Reading a nanobody interface with a DUF4258 protein

The starting design is a nanobody that sits against a short helix of its target, a DUF4258 domain-containing protein from Nitrospirota. Every structure and binding outcome here is a model's prediction, and none has been measured experimentally.

Target: MKPIRFSDHAKLQMVLRGAKEEEVTITIRSGKWEAAKMGKLQTKHQFDFNKASLTNKIFYKYKTIEPVFADESNEIVVVTVKVYYSNEEVKL

Starting nanobody: QVQLQESGGGLVQAGGSLRLSCVASGRVSSSLVFVWFRQAPGKERKFVAAILKRATAYAESVKGRFTISRDNAKNTVHLQMNSLKPEDTAVYYCHSISTSETVEYWGKGTQVTVSS

Predicted complex (target, then binder):
Amino acid sequence: MKPIRFSDHAKLQMVLRGAKEEEVTITIRSGKWEAAKMGKLQTKHQFDFNKASLTNKIFYKYKTIEPVFADESNEIVVVTVKVYYSNEEVKL
Amino acid sequence: QVQLQESGGGLVQAGGSLRLSCVASGRVSSSLVFVWFRQAPGKERKFVAAILKRATAYAESVKGRFTISRDNAKNTVHLQMNSLKPEDTAVYYCHSISTSETVEYWGKGTQVTVSS
Repeated sequence: MKPIRFSDHAKLQMVLRGAKEEEVTITIRSGKWEAAKMGKLQTKHQFDFNKASLTNKIFYKYKTIEPVFADESNEIVVVTVKVYYSNEEVKL
Repeated sequence: QVQLQESGGGLVQAGGSLRLSCVASGRVSSSLVFVWFRQAPGKERKFVAAILKRATAYAESVKGRFTISRDNAKNTVHLQMNSLKPEDTAVYYCHSISTSETVEYWGKGTQVTVSS
């Protein structure tokens, strides 16, 4: 199984947006990979959240993790991570 | 454990500058993200700037006026605040977060007051 490495930019965005490394790993390992900009890949996964977001203190049922990554020969490199909060299920 | 100590706050006229410092001690690792937050009286705490190694991020309201930097040899993070405005008045908190362990630490804060 190819190892996953997080760029410093991705790590910073993960902290600011509320994504954990374990969530990103699950998302990449279980998601359907799709093309993203600049020759990168993306995928997404919706998690149960059921708490107030730290950023705006609004309650959300779901958190969706959408990493953008490169599939290199010896590793997967996470470039950034998008995070969405919602009260409606997202069709994946 | 990590301990955070802020300094450099004070009273300054609008248009002036201040430089805040946050000294980290204890088990400081390279995986820590450092964040400045600020809180005005009666308001919620708001993000100002963050740094991990050379990666930085800023709130839109401070972009171009504030600069975050890190001195790894001294485990110190700085916030250079230029062109200060009365709305920058707040207690500024240094905050550190591990990207791999969801462990976080807070400083006691330093007061910045910008008079018109």

Residues are numbered sequentially along each chain, not by an antibody scheme. From the nanobody's CDR2 loop, Leu52 rests on the target's Asp8, Lys11 and Leu12, Lys53 forms a salt bridge with Asp8, and Ala55 lies against Asp8 too. Val33 of CDR1 and Ile97 and Thr99 of CDR3 gather around the target's Val15, with Thr99 also reaching Lys11. Framework residue Phe47 covers the target's Leu16. Each step makes swaps in the nanobody and is compared with the current lead, the best design so far.

Q: What happens when Leu52 to Thr in CDR2 is combined with Ser100 to Pro in CDR3?

A: The variant is predicted to bind worse, and the model cannot place it confidently. Threonine is shorter than the leucine that spans the target's Asp8, Lys11 and Leu12, while proline constrains the backbone where serine grazes the target's Glu21. Either could be responsible.

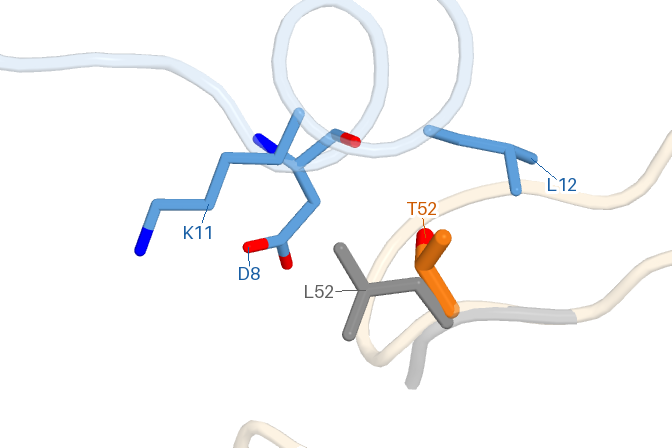
Leu52 to Thr, overlaid on the earlier pose near target Asp8, Lys11 and Leu12, with the old side chain gray, the new one orange and target residues blue. Only one of the repeated predictions is pictured each time, with dashes for its possible hydrogen bonds; the text goes by what most predictions agree on, which may be fewer bonds.

Q: How do Ile97 to Phe and Thr99 to Glu, both in CDR3, fare?

A: Predicted binding is greatly reduced, with no reliable pose. Both original residues touch the target's Val15. A bulky ring may crowd that spot, and a negative charge may suit it poorly, especially with the target's Glu21 nearby.

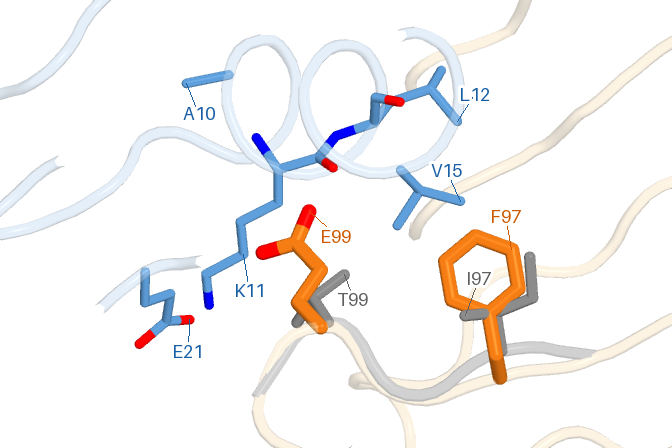
Ile97 to Phe and Thr99 to Glu, overlaid on the earlier pose near target Lys11, Val15 and Glu21.

Q: What does Thr102 to Ala do in CDR3?

A: Predicted binding is essentially unchanged, so the starting design remains the lead. The threonine only brushes the target's Lys20, and alanine makes no lasting contact. The nanobody's Thr99 also lets go of Lys11, at no evident cost.

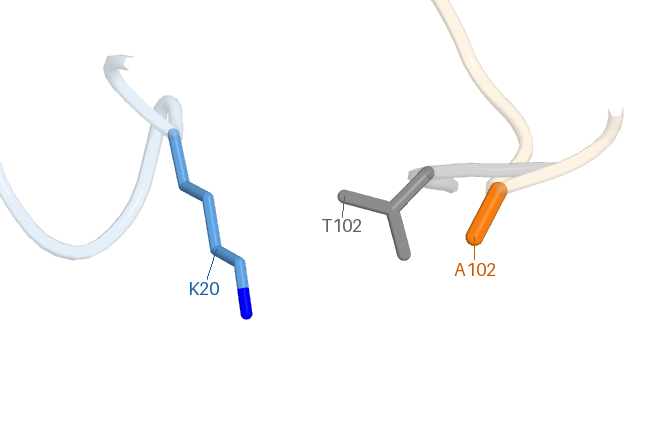
Thr102 to Ala, with target Lys20.

Q: What follows from Ile51 to Val with Leu52 to Trp in CDR2?

A: This is a poorer predicted binder. Position 51 skims the target's Leu12 either way. Tryptophan keeps Asp8 and Lys11 but gives up Leu12, which the nanobody's Val33 and Ala55 pick up, and Thr99 loses Lys11. The large ring may shift the fit, though the contacts do not clearly explain the decline.

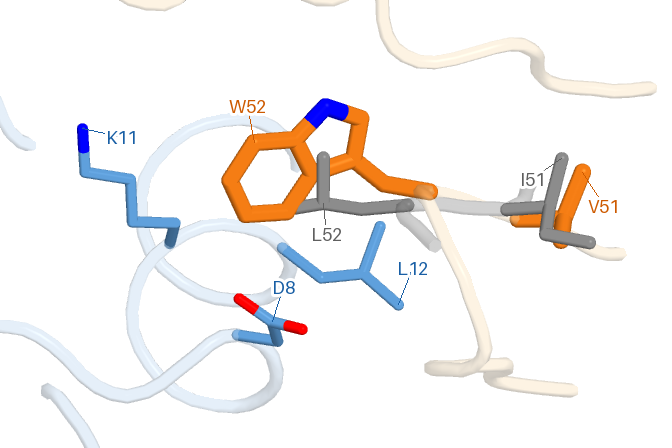
Ile51 to Val and Leu52 to Trp, with target Asp8, Lys11 and Leu12.

Q: What is the effect of Ala55 to Val in CDR2?

A: It is expected to enhance affinity, and the variant becomes the current lead. Alanine lies against the target's Asp8, while valine reaches both Asp8 and Leu12. The extra methyl groups probably help by covering more of that hydrophobic leucine. In this lead, the nanobody's Leu52 rests on Asp8 and Lys11, while Thr99 nestles against Lys11, Met14 and Glu21 and hydrogen-bonds to Glu21, including backbone to backbone.

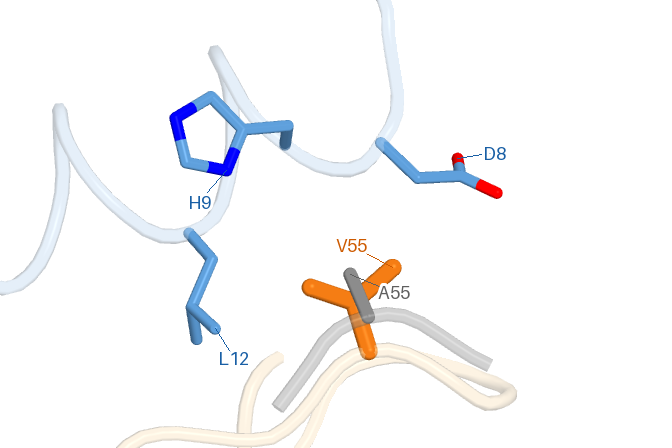
Ala55 to Val, with target Asp8, His9 and Leu12.

Q: How does Ser98 to Thr in CDR3 compare?

A: Predicted binding stays about level, and the swap is not kept. Serine has no stable contact, and threonine only grazes the target's Val15 and Lys20. A backbone hydrogen bond appears between the nanobody's Glu101 and Lys20, without a clear gain.

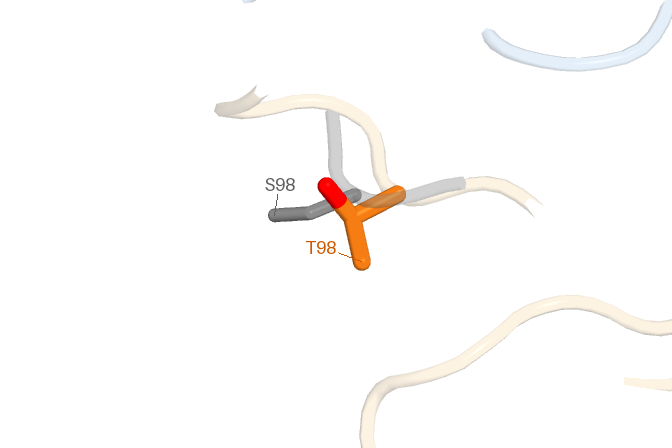
Ser98 to Thr, with no target residue close enough to be drawn.

Q: What about Ala50 to Tyr in CDR2 with Ser100 to Lys in CDR3?

A: By the model, this variant is much less likely to bind, and its position is uncertain. Ala50 lightly touches the target's Leu12 and Leu16, where there may be no room for tyrosine. Ser100 lies against the target's Glu21, so lysine might seem a good partner, but any attraction fails to rescue the pair.

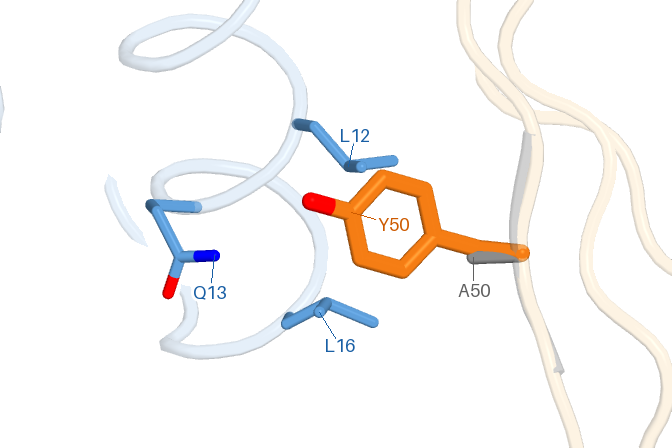
Ala50 to Tyr, overlaid on the earlier pose near target Leu12, Gln13 and Leu16.

Q: Where do Ala57 to Phe in CDR2 and Thr99 to Asp in CDR3 leave the design?

A: It is predicted to bind far worse, and no dependable pose emerges. Aspartate puts a negative charge where threonine hydrogen-bonds to the target's acidic Glu21, so repulsion is plausible. Phenylalanine could also crowd the target's Leu12 and Leu16, which Ala57 just reaches.

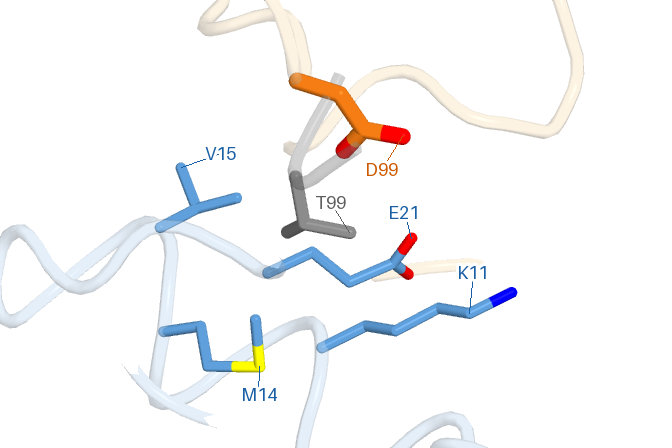
Thr99 to Asp, with target Lys11, Met14, Val15 and Glu21.

Q: What comes of Ile51 to Tyr in CDR2 plus Thr99 to Leu in CDR3?

A: The pair is expected to reduce affinity sharply. Tyrosine, like isoleucine, only skims the target's Leu12. Leucine retains Lys11, Met14 and Glu21 and adds Val15, but the hydrogen bonds to Glu21 disappear, as does the salt bridge from the nanobody's Lys53 to Asp8. Extra hydrophobic contact seems a poor trade for those polar links, although the tyrosine may share the blame.

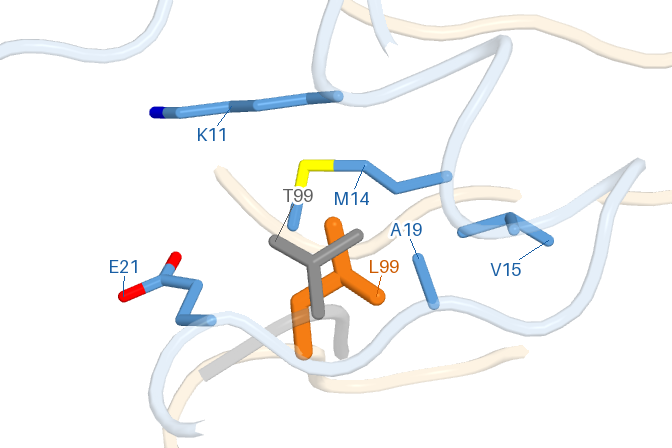
Thr99 to Leu, with target Lys11, Met14, Val15 and Glu21.

Q: What does Ile97 to Phe do by itself?

A: It makes a far poorer predicted binder, which the model cannot dock with confidence. Isoleucine sits against the target's Val15, and a broad, rigid ring probably does not fit there. This swap alone could account for the earlier result with Thr99 to Glu.

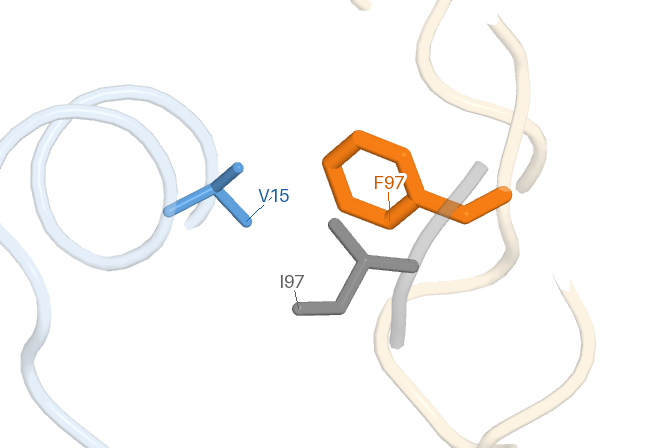
Ile97 to Phe, with target Val15.

Q: How does CDR2 respond to Leu52 to Gln and Thr56 to Glu?

A: Predicted binding falls steeply, and the pose becomes unreliable. Glutamine puts a polar amide where leucine lies along the target's Asp8 and Lys11. Glutamate brings a charge where threonine brushes the target's Leu12. Either may be costly to bury near that hydrophobic surface.

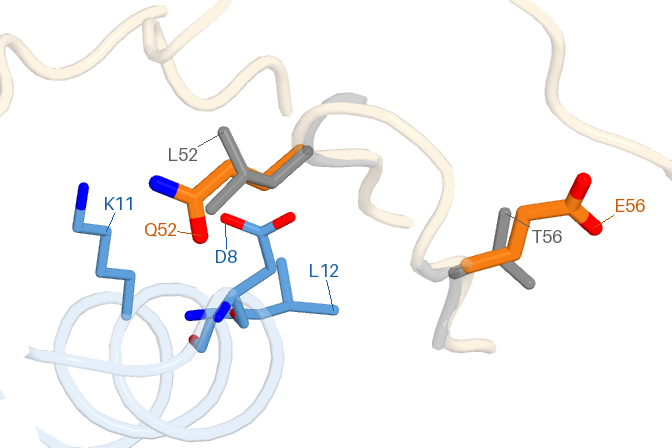
Leu52 to Gln and Thr56 to Glu, overlaid on the earlier pose near target Asp8, Lys11 and Leu12.

Q: What results from Val33 to Tyr in CDR1 with Ile97 to Leu in CDR3?

A: The model finds binding much less likely and settles on no trustworthy pose. Both original side chains press on the target's Val15. Tyrosine adds considerable bulk and is the likelier culprit, but leucine's different branching could matter too.

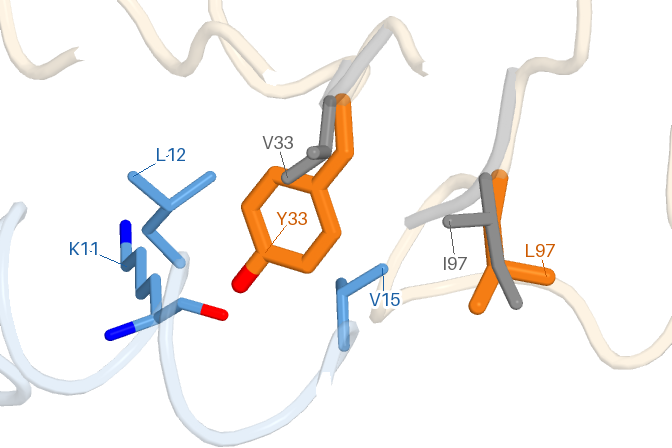
Val33 to Tyr and Ile97 to Leu, overlaid on the earlier pose near target Lys11, Leu12 and Val15.

Q: What if CDR2 takes Leu52 to His and Lys53 to His?

A: Predicted binding is reduced. His52 keeps the target's Asp8 and Lys11 and adds Leu12. His53 still touches Asp8, but a hydrogen bond replaces the salt bridge. Histidine is mostly uncharged at neutral pH, so weaker attraction to the aspartate is a reasonable explanation, though neither swap is tested alone.

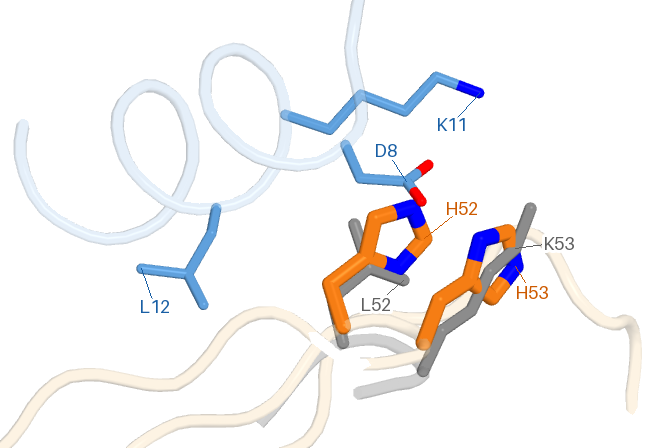
Leu52 to His and Lys53 to His, with target Asp8, Lys11 and Leu12.

Q: How does Val33 to Tyr in CDR1 do alongside Ala50 to Val in CDR2?

A: Affinity is expected to drop greatly, and the model is unsure where the nanobody sits. Both swaps enlarge small residues facing the helix, Val33 at the target's Val15 and Ala50 at Leu12 and Leu16. Both variants with Tyr33 fare badly, which suggests crowding without isolating the cause.

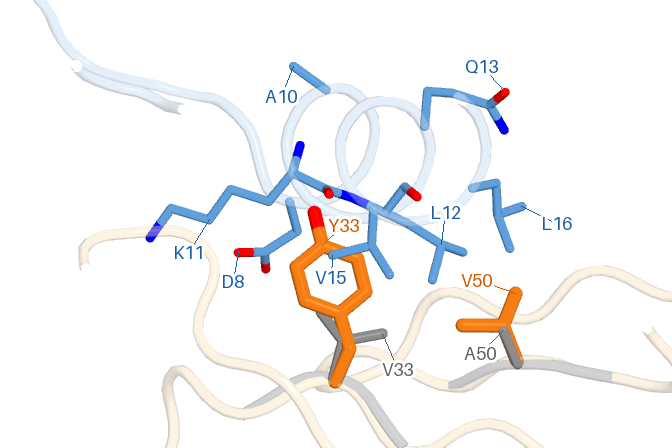
Val33 to Tyr and Ala50 to Val, overlaid on the earlier pose near target Leu12, Val15 and Leu16.

Q: What is the result of Ser31 to Glu in CDR1 with Thr99 to Ser in CDR3?

A: The variant is predicted to bind better and takes over as the current lead. Ser31 has no regular partner, whereas glutamate forms a salt bridge with the target's Lys11. Ser99 preserves threonine's contacts with Lys11, Met14 and Glu21, hydrogen bonds included. The nanobody's Ser98 and Glu101 gain backbone hydrogen bonds to Lys20, while its Glu44 loses touch with the target's Lys57. The new charge pair is a plausible contributor, but the swaps share the credit.

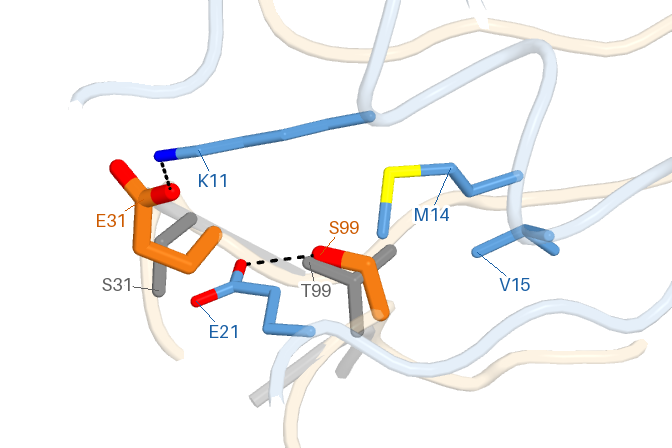
Ser31 to Glu and Thr99 to Ser, with target Lys11, Met14, Val15 and Glu21.

Q: What do Ile97 to Met and Glu101 to Thr do in CDR3?

A: Predicted binding is improved, and both swaps pass into the current lead. Methionine keeps the contact with the target's Val15, and threonine keeps the backbone hydrogen bond to Lys20. The nanobody's Val55 now also reaches the target's His9. Flexible methionine may adapt where phenylalanine cannot, but such similar contacts do not reveal which swap helps.

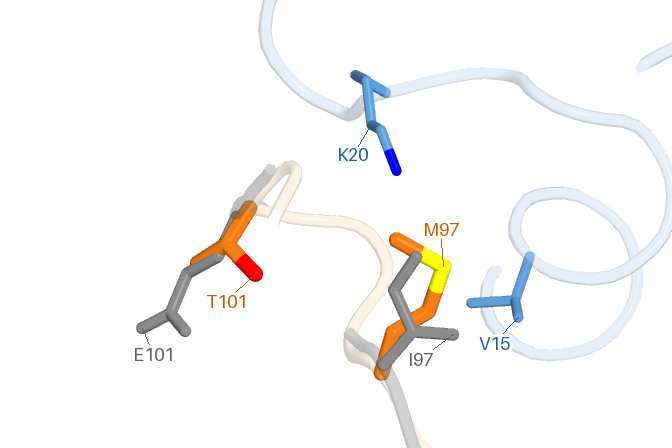
Ile97 to Met and Glu101 to Thr, with target Val15 and Lys20.

Q: How do Leu32 to Met in CDR1 and Ser98 to Thr in CDR3 turn out?

A: Predicted binding is about the same, so the lead stands. Neither residue at position 32 holds a contact with the target. Ser98 in this lead merely grazes the target's Val15 and Lys20, while threonine makes a backbone hydrogen bond to Lys20. The nanobody's Glu31 also comes close to the like-charged Asp8, perhaps offsetting any benefit.

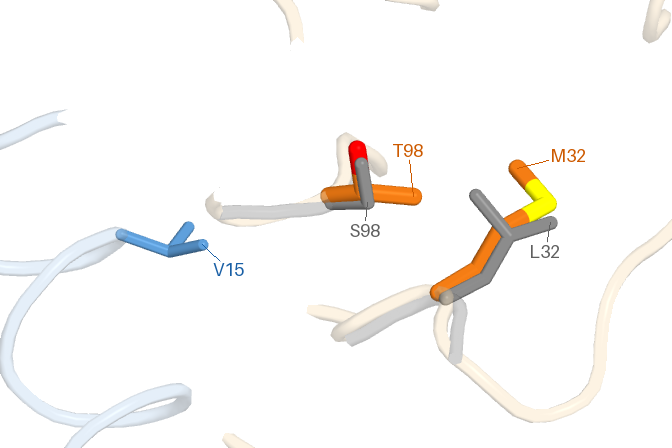
Leu32 to Met and Ser98 to Thr, with target Val15.

The best design overall carries Ser31 to Glu, Ala55 to Val, Ile97 to Met, Thr99 to Ser and Glu101 to Thr. It is predicted to bind far better than the start, with a confidently modelled interface.

Final nanobody: QVQLQESGGGLVQAGGSLRLSCVASGRVSSELVFVWFRQAPGKERKFVAAILKRVTAYAESVKGRFTISRDNAKNTVHLQMNSLKPEDTAVYYCHSMSSSTTVEYWGKGTQVTVSS

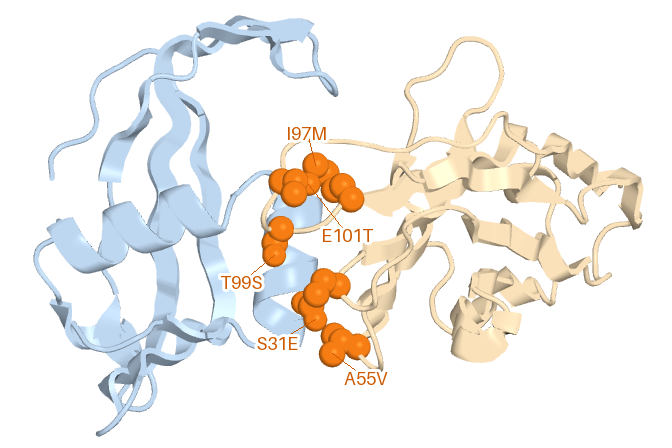
The whole final complex, with the target pale blue, the nanobody pale orange and side chains that differ from the start as orange spheres.

The predictions favor a close hydrophobic fit over the target's Leu12, Val15 and Leu16. The nanobody supplies it with compact Val33, Val35, Ala50 and Val55, together with Phe47, Leu52 and flexible Met97. Valine at 55 is the only gain traced to a single swap.

Around that patch, the favored design pairs its Lys53 with the target's Asp8 and its Glu31 with Lys11. A small hydroxyl-bearing residue at 99 hydrogen-bonds to the target's Glu21, and position 101 makes a backbone hydrogen bond to Lys20. Nanobody positions 32, 98 and 102 tolerate the modest changes tried.

The predictions argue most directly against phenylalanine at 97. With less certainty, since these swaps come in pairs, they also disfavor aromatic rings at 33, 50 and 57, replacing Leu52, losing the positive charge at 53, and putting an acidic residue or leucine at 99.